Scientist: What surface does this minibinder cover on its target, a YceI family protein from Aldersonia?

The target sequence: MTELTTTAAQPVASGRWTIDCTESTATFAVRDLGRTVNGSVPVSSGEICFDRDGRLVSVCGTVDLAAIDTGNQRRDKDLRNPRFLDLDTHSSARFVADEITPDSDGWAVAGTLTMRGTPVPVCFHAHRDPEVSGLVVRAEARVDRREFGIRAPRVLIGHTITMRISATLVPAP

The starting binder, 79 residues long: SMTEEELWDRAYDLMLEAFASADDDKAAERLFSELRRVFNRLVAASDDDEEVREIWREFRREFRRYRRRRRGGGDDDFD

Co-folded model of the target and the binder:
Amino acid sequence: MTELTTTAAQPVASGRWTIDCTESTATFAVRDLGRTVNGSVPVSSGEICFDRDGRLVSVCGTVDLAAIDTGNQRRDKDLRNPRFLDLDTHSSARFVADEITPDSDGWAVAGTLTMRGTPVPVCFHAHRDPEVSGLVVRAEARVDRREFGIRAPRVLIGHTITMRISATLVPAP
Amino acid sequence: SMTEEELWDRAYDLMLEAFASADDDKAAERLFSELRRVFNRLVAASDDDEEVREIWREFRREFRRYRRRRRGGGDDDFD
């Protein structure tokens, strides 16, 4: 095996790139009674595409909400309830980009996140990790849970969910 | 003795029960009294006691509003 030497981030080959679900994470944070609750959901699929000019032109991804883990088994059970995530009916969340705008550090990826059967506009701010020779993209977005119909007293669950993605990508077959 | 973390967990459970029992005046009075006691302990345990006091005031406002709506026969409505 020839040793790979990286002097700077390598140009990204055009075409489709598929998320490596085992090497990728999707996490979130929300305020719960004056505390920050952190949780994770498994990534179940994802794909991005670059054109010949190196522009990011498409993004989609899906997470398995039914496997949510907040570090508290009782909270995870409660989240399945129709009052919260309604996981028996809506076990996944899916994001599809509508418009991708490059910026100085990466991309603004505006799209639609569908959760609880409700499509909501969301913008991820994303960048490529420059310290990795492969393709790793990190992204963050904020959304108001009420847009998905998650109605709970604000005193119990804060309105803003902060979502973070770390996507390890490999060329698509 | 309960840790601050355990006190927050207890407060969470009591608040859920209070909203679920909003139509039952006897239960609501009992739950409100116990919540007040838990919050007094949280104020004593917390580095930021004003934040804890604000959460308590917010709960009181939200719970009273919710009970009024329930007594009027309306659906659940959280502002």

Colleague: Mostly loops, with exposed hydrophobic side chains and several arginines. The binder meets them with its first and third helices and its tail. All structures and outcomes here are computed predictions, untested by experiment.

Scientist: Take E62K in the binder. E62, on helix 3, rests against target P153 and hydrogen-bonds to the backbone of R154 and V155.

Colleague: That variant is a poorer predicted binder, with no reliable placement on the target. Glutamate can accept hydrogen bonds from backbone NH groups, and lysine probably cannot fill that role.

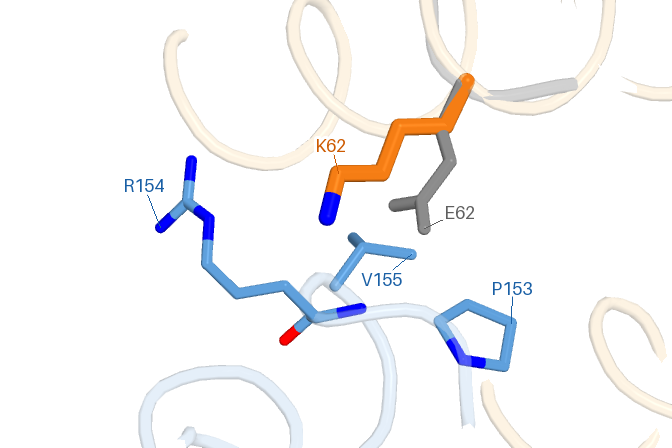
E62K overlaid on the earlier pose, with the old side chain gray, the new one orange, and target P153, R154 and V155 blue. In every panel, a dashed line is a polar contact in that particular model; some don't hold up in repeat predictions, and the text doesn't count them.

Scientist: What about S21N, on helix 1? The serine makes no consistent target contact.

Colleague: Predicted binding is essentially unchanged, so the starting design remains the current lead. N21 finds no lasting partner either. Elsewhere, binder Y66 gains a hydrogen bond to target R83, while binder R70 brings a like charge near it.

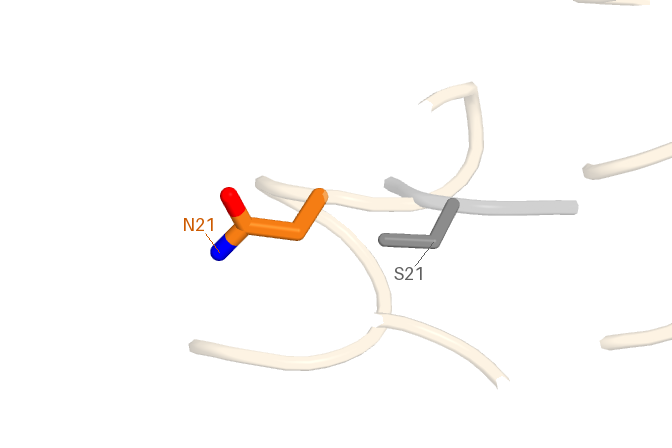
S21N, with no target residue near enough to draw.

Scientist: And D13N/F19H/D76N? On helix 1, D13 forms a salt bridge with target R74 and F19 lies against P153; D76, in the tail, has no regular contact.

Colleague: It is a poorer predicted binder, and its pose is uncertain. Losing the salt bridge or putting a more polar ring beside the proline could be responsible, but the swaps can't be separated.

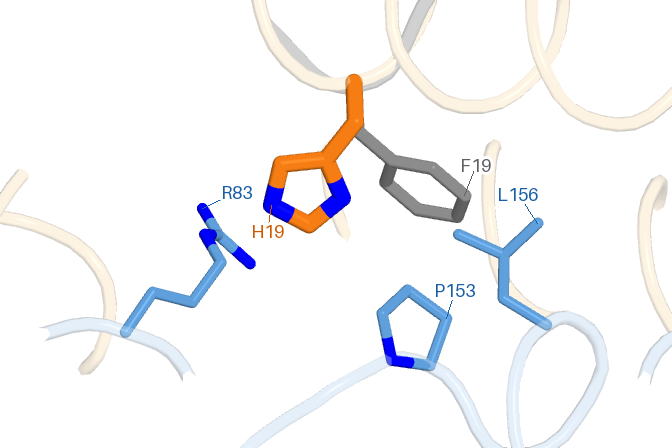
F19H overlaid on the earlier pose, with target R83, P153 and L156.

Scientist: Does E62N work, in place of the glutamate that holds the target backbone at R154 and V155?

Colleague: This too gives a poorer predicted binder without a settled pose. Asparagine can accept hydrogen bonds, so the site seems to need glutamate's reach, its charge, or both.

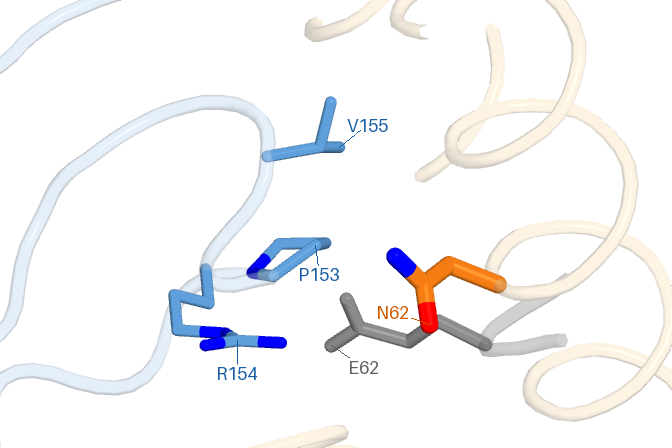
E62N beside target P153, R154 and V155.

Scientist: M15I changes a helix 1 methionine that touches target L33 and L156. What happens?

Colleague: The result is a better predicted binder, which becomes the current lead. I15 keeps only the L156 contact, and binder I55 now also meets target G34. A compact, less flexible side chain may let the helices seat better, though the contacts don't establish that.

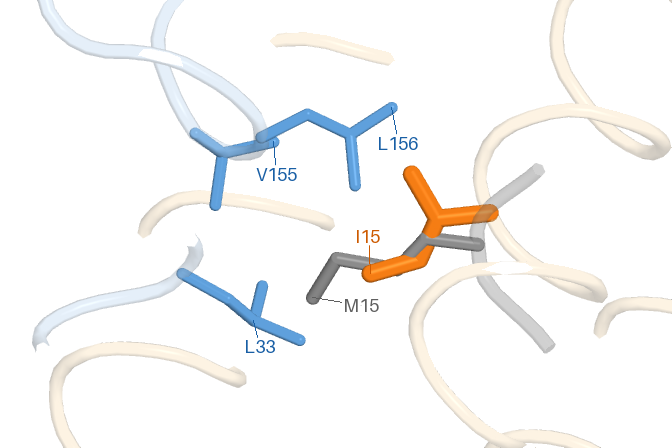
M15I with target L33, V155 and L156.

Scientist: How does E5L/E58D/D77L fare? In the current lead, E5 on helix 1 grazes target N72, E58 on helix 3 grazes V155, and tail residue D77 forms a salt bridge with R151.

Colleague: It is a far poorer predicted binder and cannot be placed with confidence. Removing two acids and shortening another plausibly suits this arginine-rich surface badly, but no single swap can be blamed.

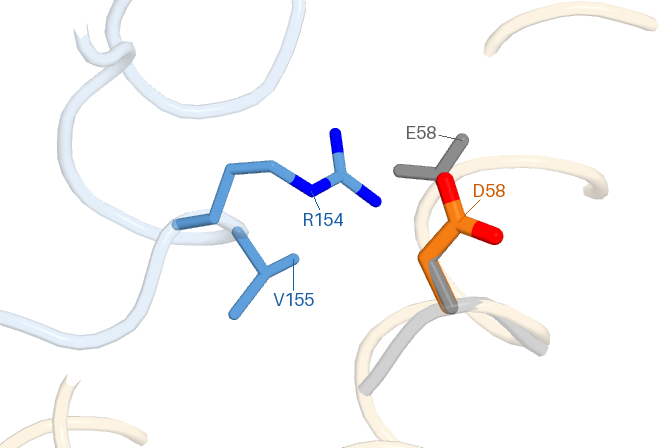
E58D near target R154 and V155.

Scientist: Consider D9S/A11T/E51Y. On helix 1, D9 leans on target R74 and A11 has no stable contact; E51, on helix 3, just brushes G34.

Colleague: Together they make a poorer predicted binder. Y51 settles against G34 and T11 skims L33, but S9 lets go of R74. Binder W8 and I55 also lose their contacts with target R35 and G34, respectively. The losses presumably outweigh the gains.

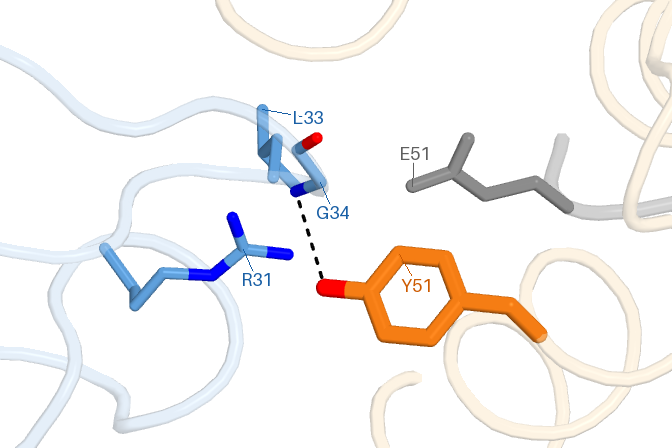
E51Y with target R31, L33 and G34.

Scientist: What of F59E, where the helix 3 ring sits against target V155?

Colleague: A much poorer predicted binder, with no dependable pose. The swap likely trades a hydrophobic contact for the cost of burying a charge against valine.

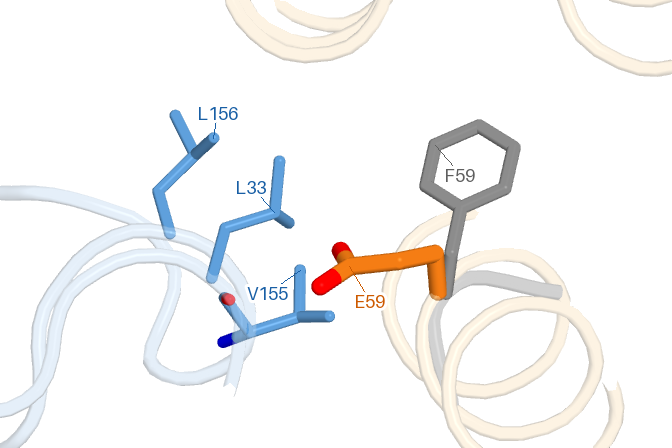
F59E overlaid on the earlier pose, with target L33, V155 and L156.

Scientist: And L16W/I55T? L16, on helix 1, now touches target R83, F84 and L156, while I55, on helix 3, touches L33 and G34.

Colleague: This pair yields a better predicted binder, and both swaps carry forward. W16 keeps leucine's partners and reaches A152 and P153 as well; T55 retains only L33. The broad indole bridging two target loops is a plausible cause, although this variant doesn't isolate it.

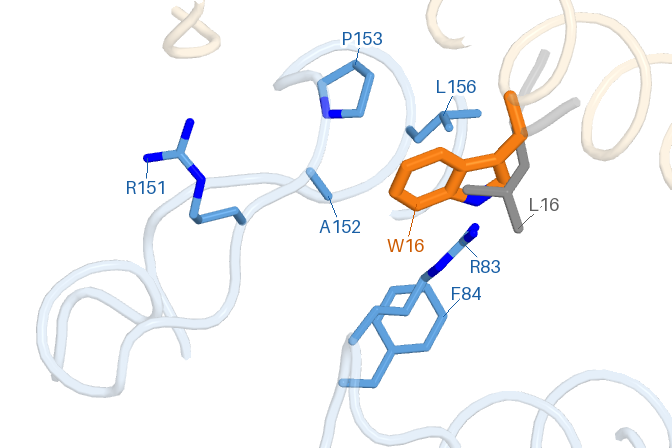
L16W among target R83, F84, R151, A152, P153 and L156.

Scientist: T55W/F78D alters that threonine on target L33, plus the tail phenylalanine lying across R151, A152 and P153. How does it compare?

Colleague: It is a far poorer predicted binder, and its position is unresolved. Tryptophan might crowd L33, and aspartate might be unable to replace the ring's packing.

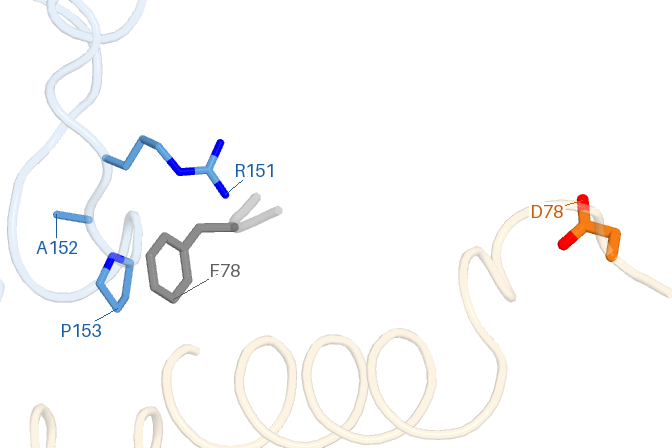
F78D overlaid on the earlier pose, with target R151, A152 and P153.

Scientist: What does D79W do? This terminal aspartate has a backbone hydrogen bond to target H159.

Colleague: It produces a much poorer predicted binder. W79 keeps that bond and adds packing against R151, A152 and P153, yet binder E62 loses its hold on P153 and R154, including the R154 backbone hydrogen bond. The new packing apparently displaces something more valuable.

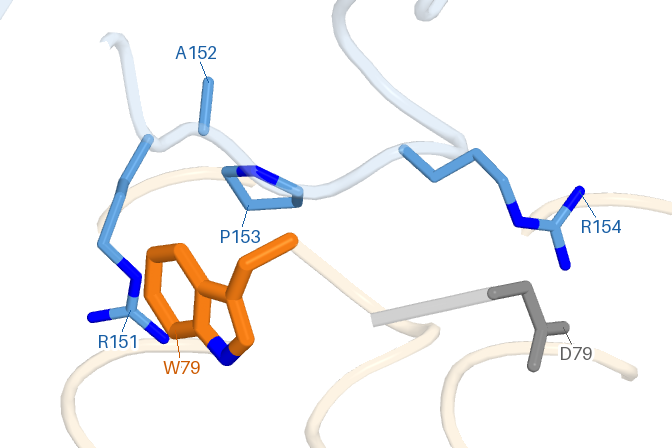
D79W with target R151, A152, P153 and R154, the old binder overlaid on the new pose.

Scientist: And F78S alone, replacing the ring that covers target R151, A152 and P153?

Colleague: The variant is a poorer predicted binder. Serine makes no persistent contact, which suggests that this part of the tail needs a large nonpolar side chain to grip the loop.

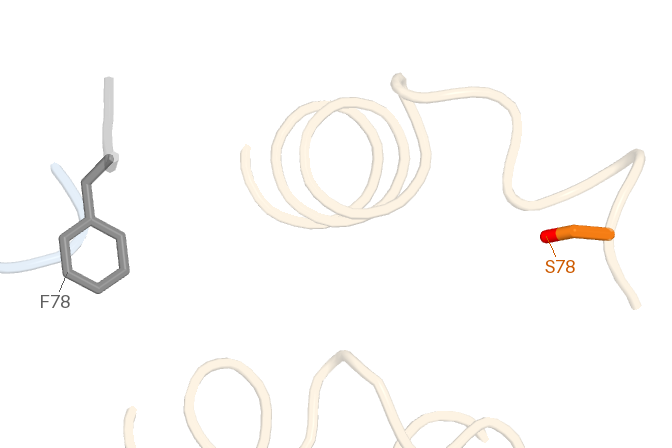
F78S, the old binder overlaid on the new pose, with no target residue near enough to draw.

Scientist: How about D9F? In the current lead, D9 only grazes target R74.

Colleague: That makes a better predicted binder and takes over as the current lead. F9 lies against target N72 and R74, and binder E5 gains a hydrogen bond to N72. Arginine offers a flat face and a hydrocarbon stem, which probably suit the ring.

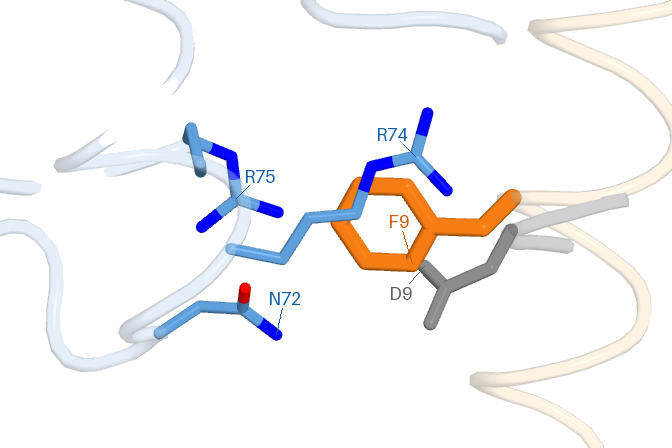
D9F beside target N72, R74 and R75.

Scientist: Y12F removes the hydroxyl from a helix 1 tyrosine that touches target L156. Does it matter?

Colleague: Yes, it leaves a far poorer predicted binder with no trustworthy pose. The contacts don't explain why, since they show no hydrogen bond from that hydroxyl to the target.

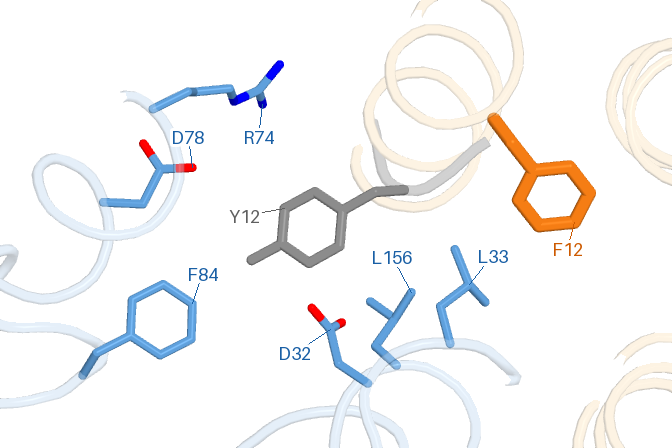
Y12F overlaid on the earlier pose, with target D32, L33, R74, D78, F84 and L156.

Scientist: What about W16L/F78P? W16 spans target R83, F84, A152, P153 and L156, and F78 covers R151 through P153.

Colleague: A much poorer predicted binder results. L16 reaches only L156 and P78 has no lasting contact, though binder F9 picks up target R75. Losing both aromatics around P153 is the likely cost, consistent with the earlier swaps at these positions.

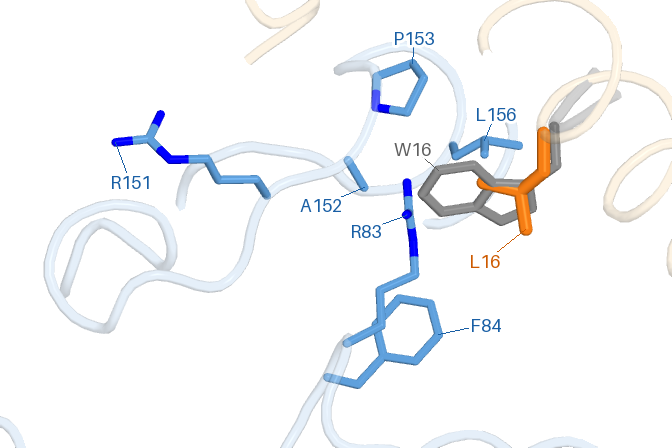
W16L among target R83, F84, R151, A152, P153 and L156.

Scientist: And E5L/Y12L/E58R? E5 hydrogen-bonds to target N72, Y12 rests on L156, and E58 brushes V155.

Colleague: This one is also a far poorer predicted binder, with no clear placement. It removes a hydrogen-bonding group and a ring while adding positive charge near target arginines; any of these could contribute.

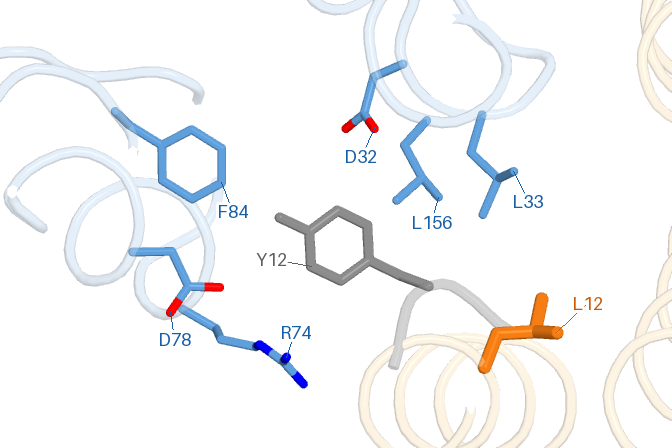
Y12L overlaid on the earlier pose, with target D32, L33, R74, D78, F84 and L156.

Scientist: How does W8R/Y12F/E51Q fare? W8, on helix 1, lies against target L33 and R35, Y12 against L156, and E51 now touches G34 and forms a salt bridge with R31.

Colleague: It is a better predicted binder, and all three swaps are kept. R8 still touches L33 and R35, despite R35's like charge, and hydrogen-bonds to the L33 backbone. Q51 bonds to the backbone of L33 and G34, and binder T55 to that of L33. F12 nestles among target L33, F84, L156 and I157. Binder E4 gains a salt bridge with R35, and F9 reaches R75. Since Y12F alone does so badly, the new backbone bonds may seat the binder so that phenylalanine fits.

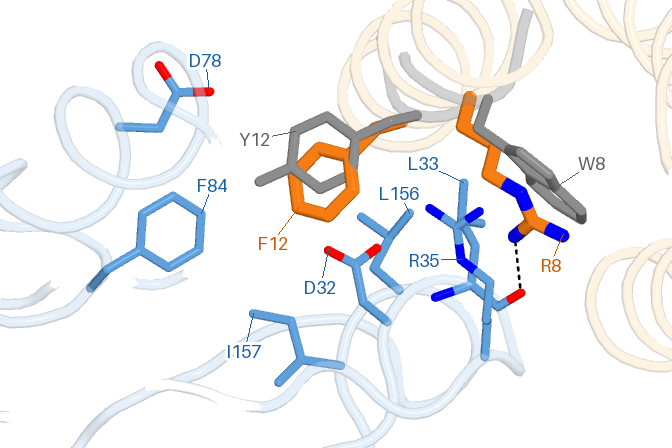
Y12F and W8R with target D32, L33, R35, D78, F84, L156 and I157.

Scientist: Which design is best overall?

Colleague: That one, a far better predicted binder than the start, with a confidently modelled interface. It carries W8R/D9F/Y12F/M15I/L16W/E51Q/I55T.

Its sequence: SMTEEELRFRAFDLIWEAFASADDDKAAERLFSELRRVFNRLVAASDDDEQVRETWREFRREFRRYRRRRRGGGDDDFD

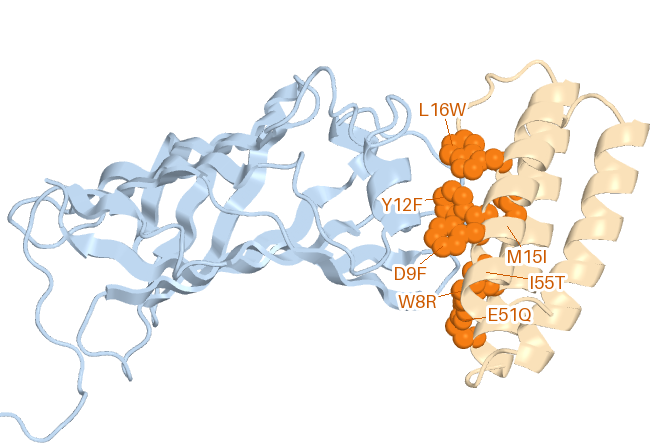
The final complex, with the target pale blue, the binder pale orange, and side chains that differ from the start as orange spheres.

Scientist: So what does this target want from a binder?

Colleague: The predictions favor a hydrophobic face on helix 1: F9 against target N72, R74 and R75, a compact I15 on L156, a broad W16 between F84 and P153, and F19 on P153. They also favor keeping binder F59 on target V155 and F78 across R151 through P153.

Around that core, they favor polar side chains that bond to exposed target backbone: binder E62 for R154 and V155, and R8, Q51 and T55 for the L33 and G34 loop. Phenylalanine at binder position 12 is favored only alongside R8 and Q51. Binder acids pair with target arginines: E4 and E5 with R35, D13 with R74, and D76 and D77 with R151.

The predictions argue against lysine or asparagine at binder position 62, an acid at 59, a small or polar residue at 78, and tryptophan at 79, where extra packing appears to come at the expense of E62.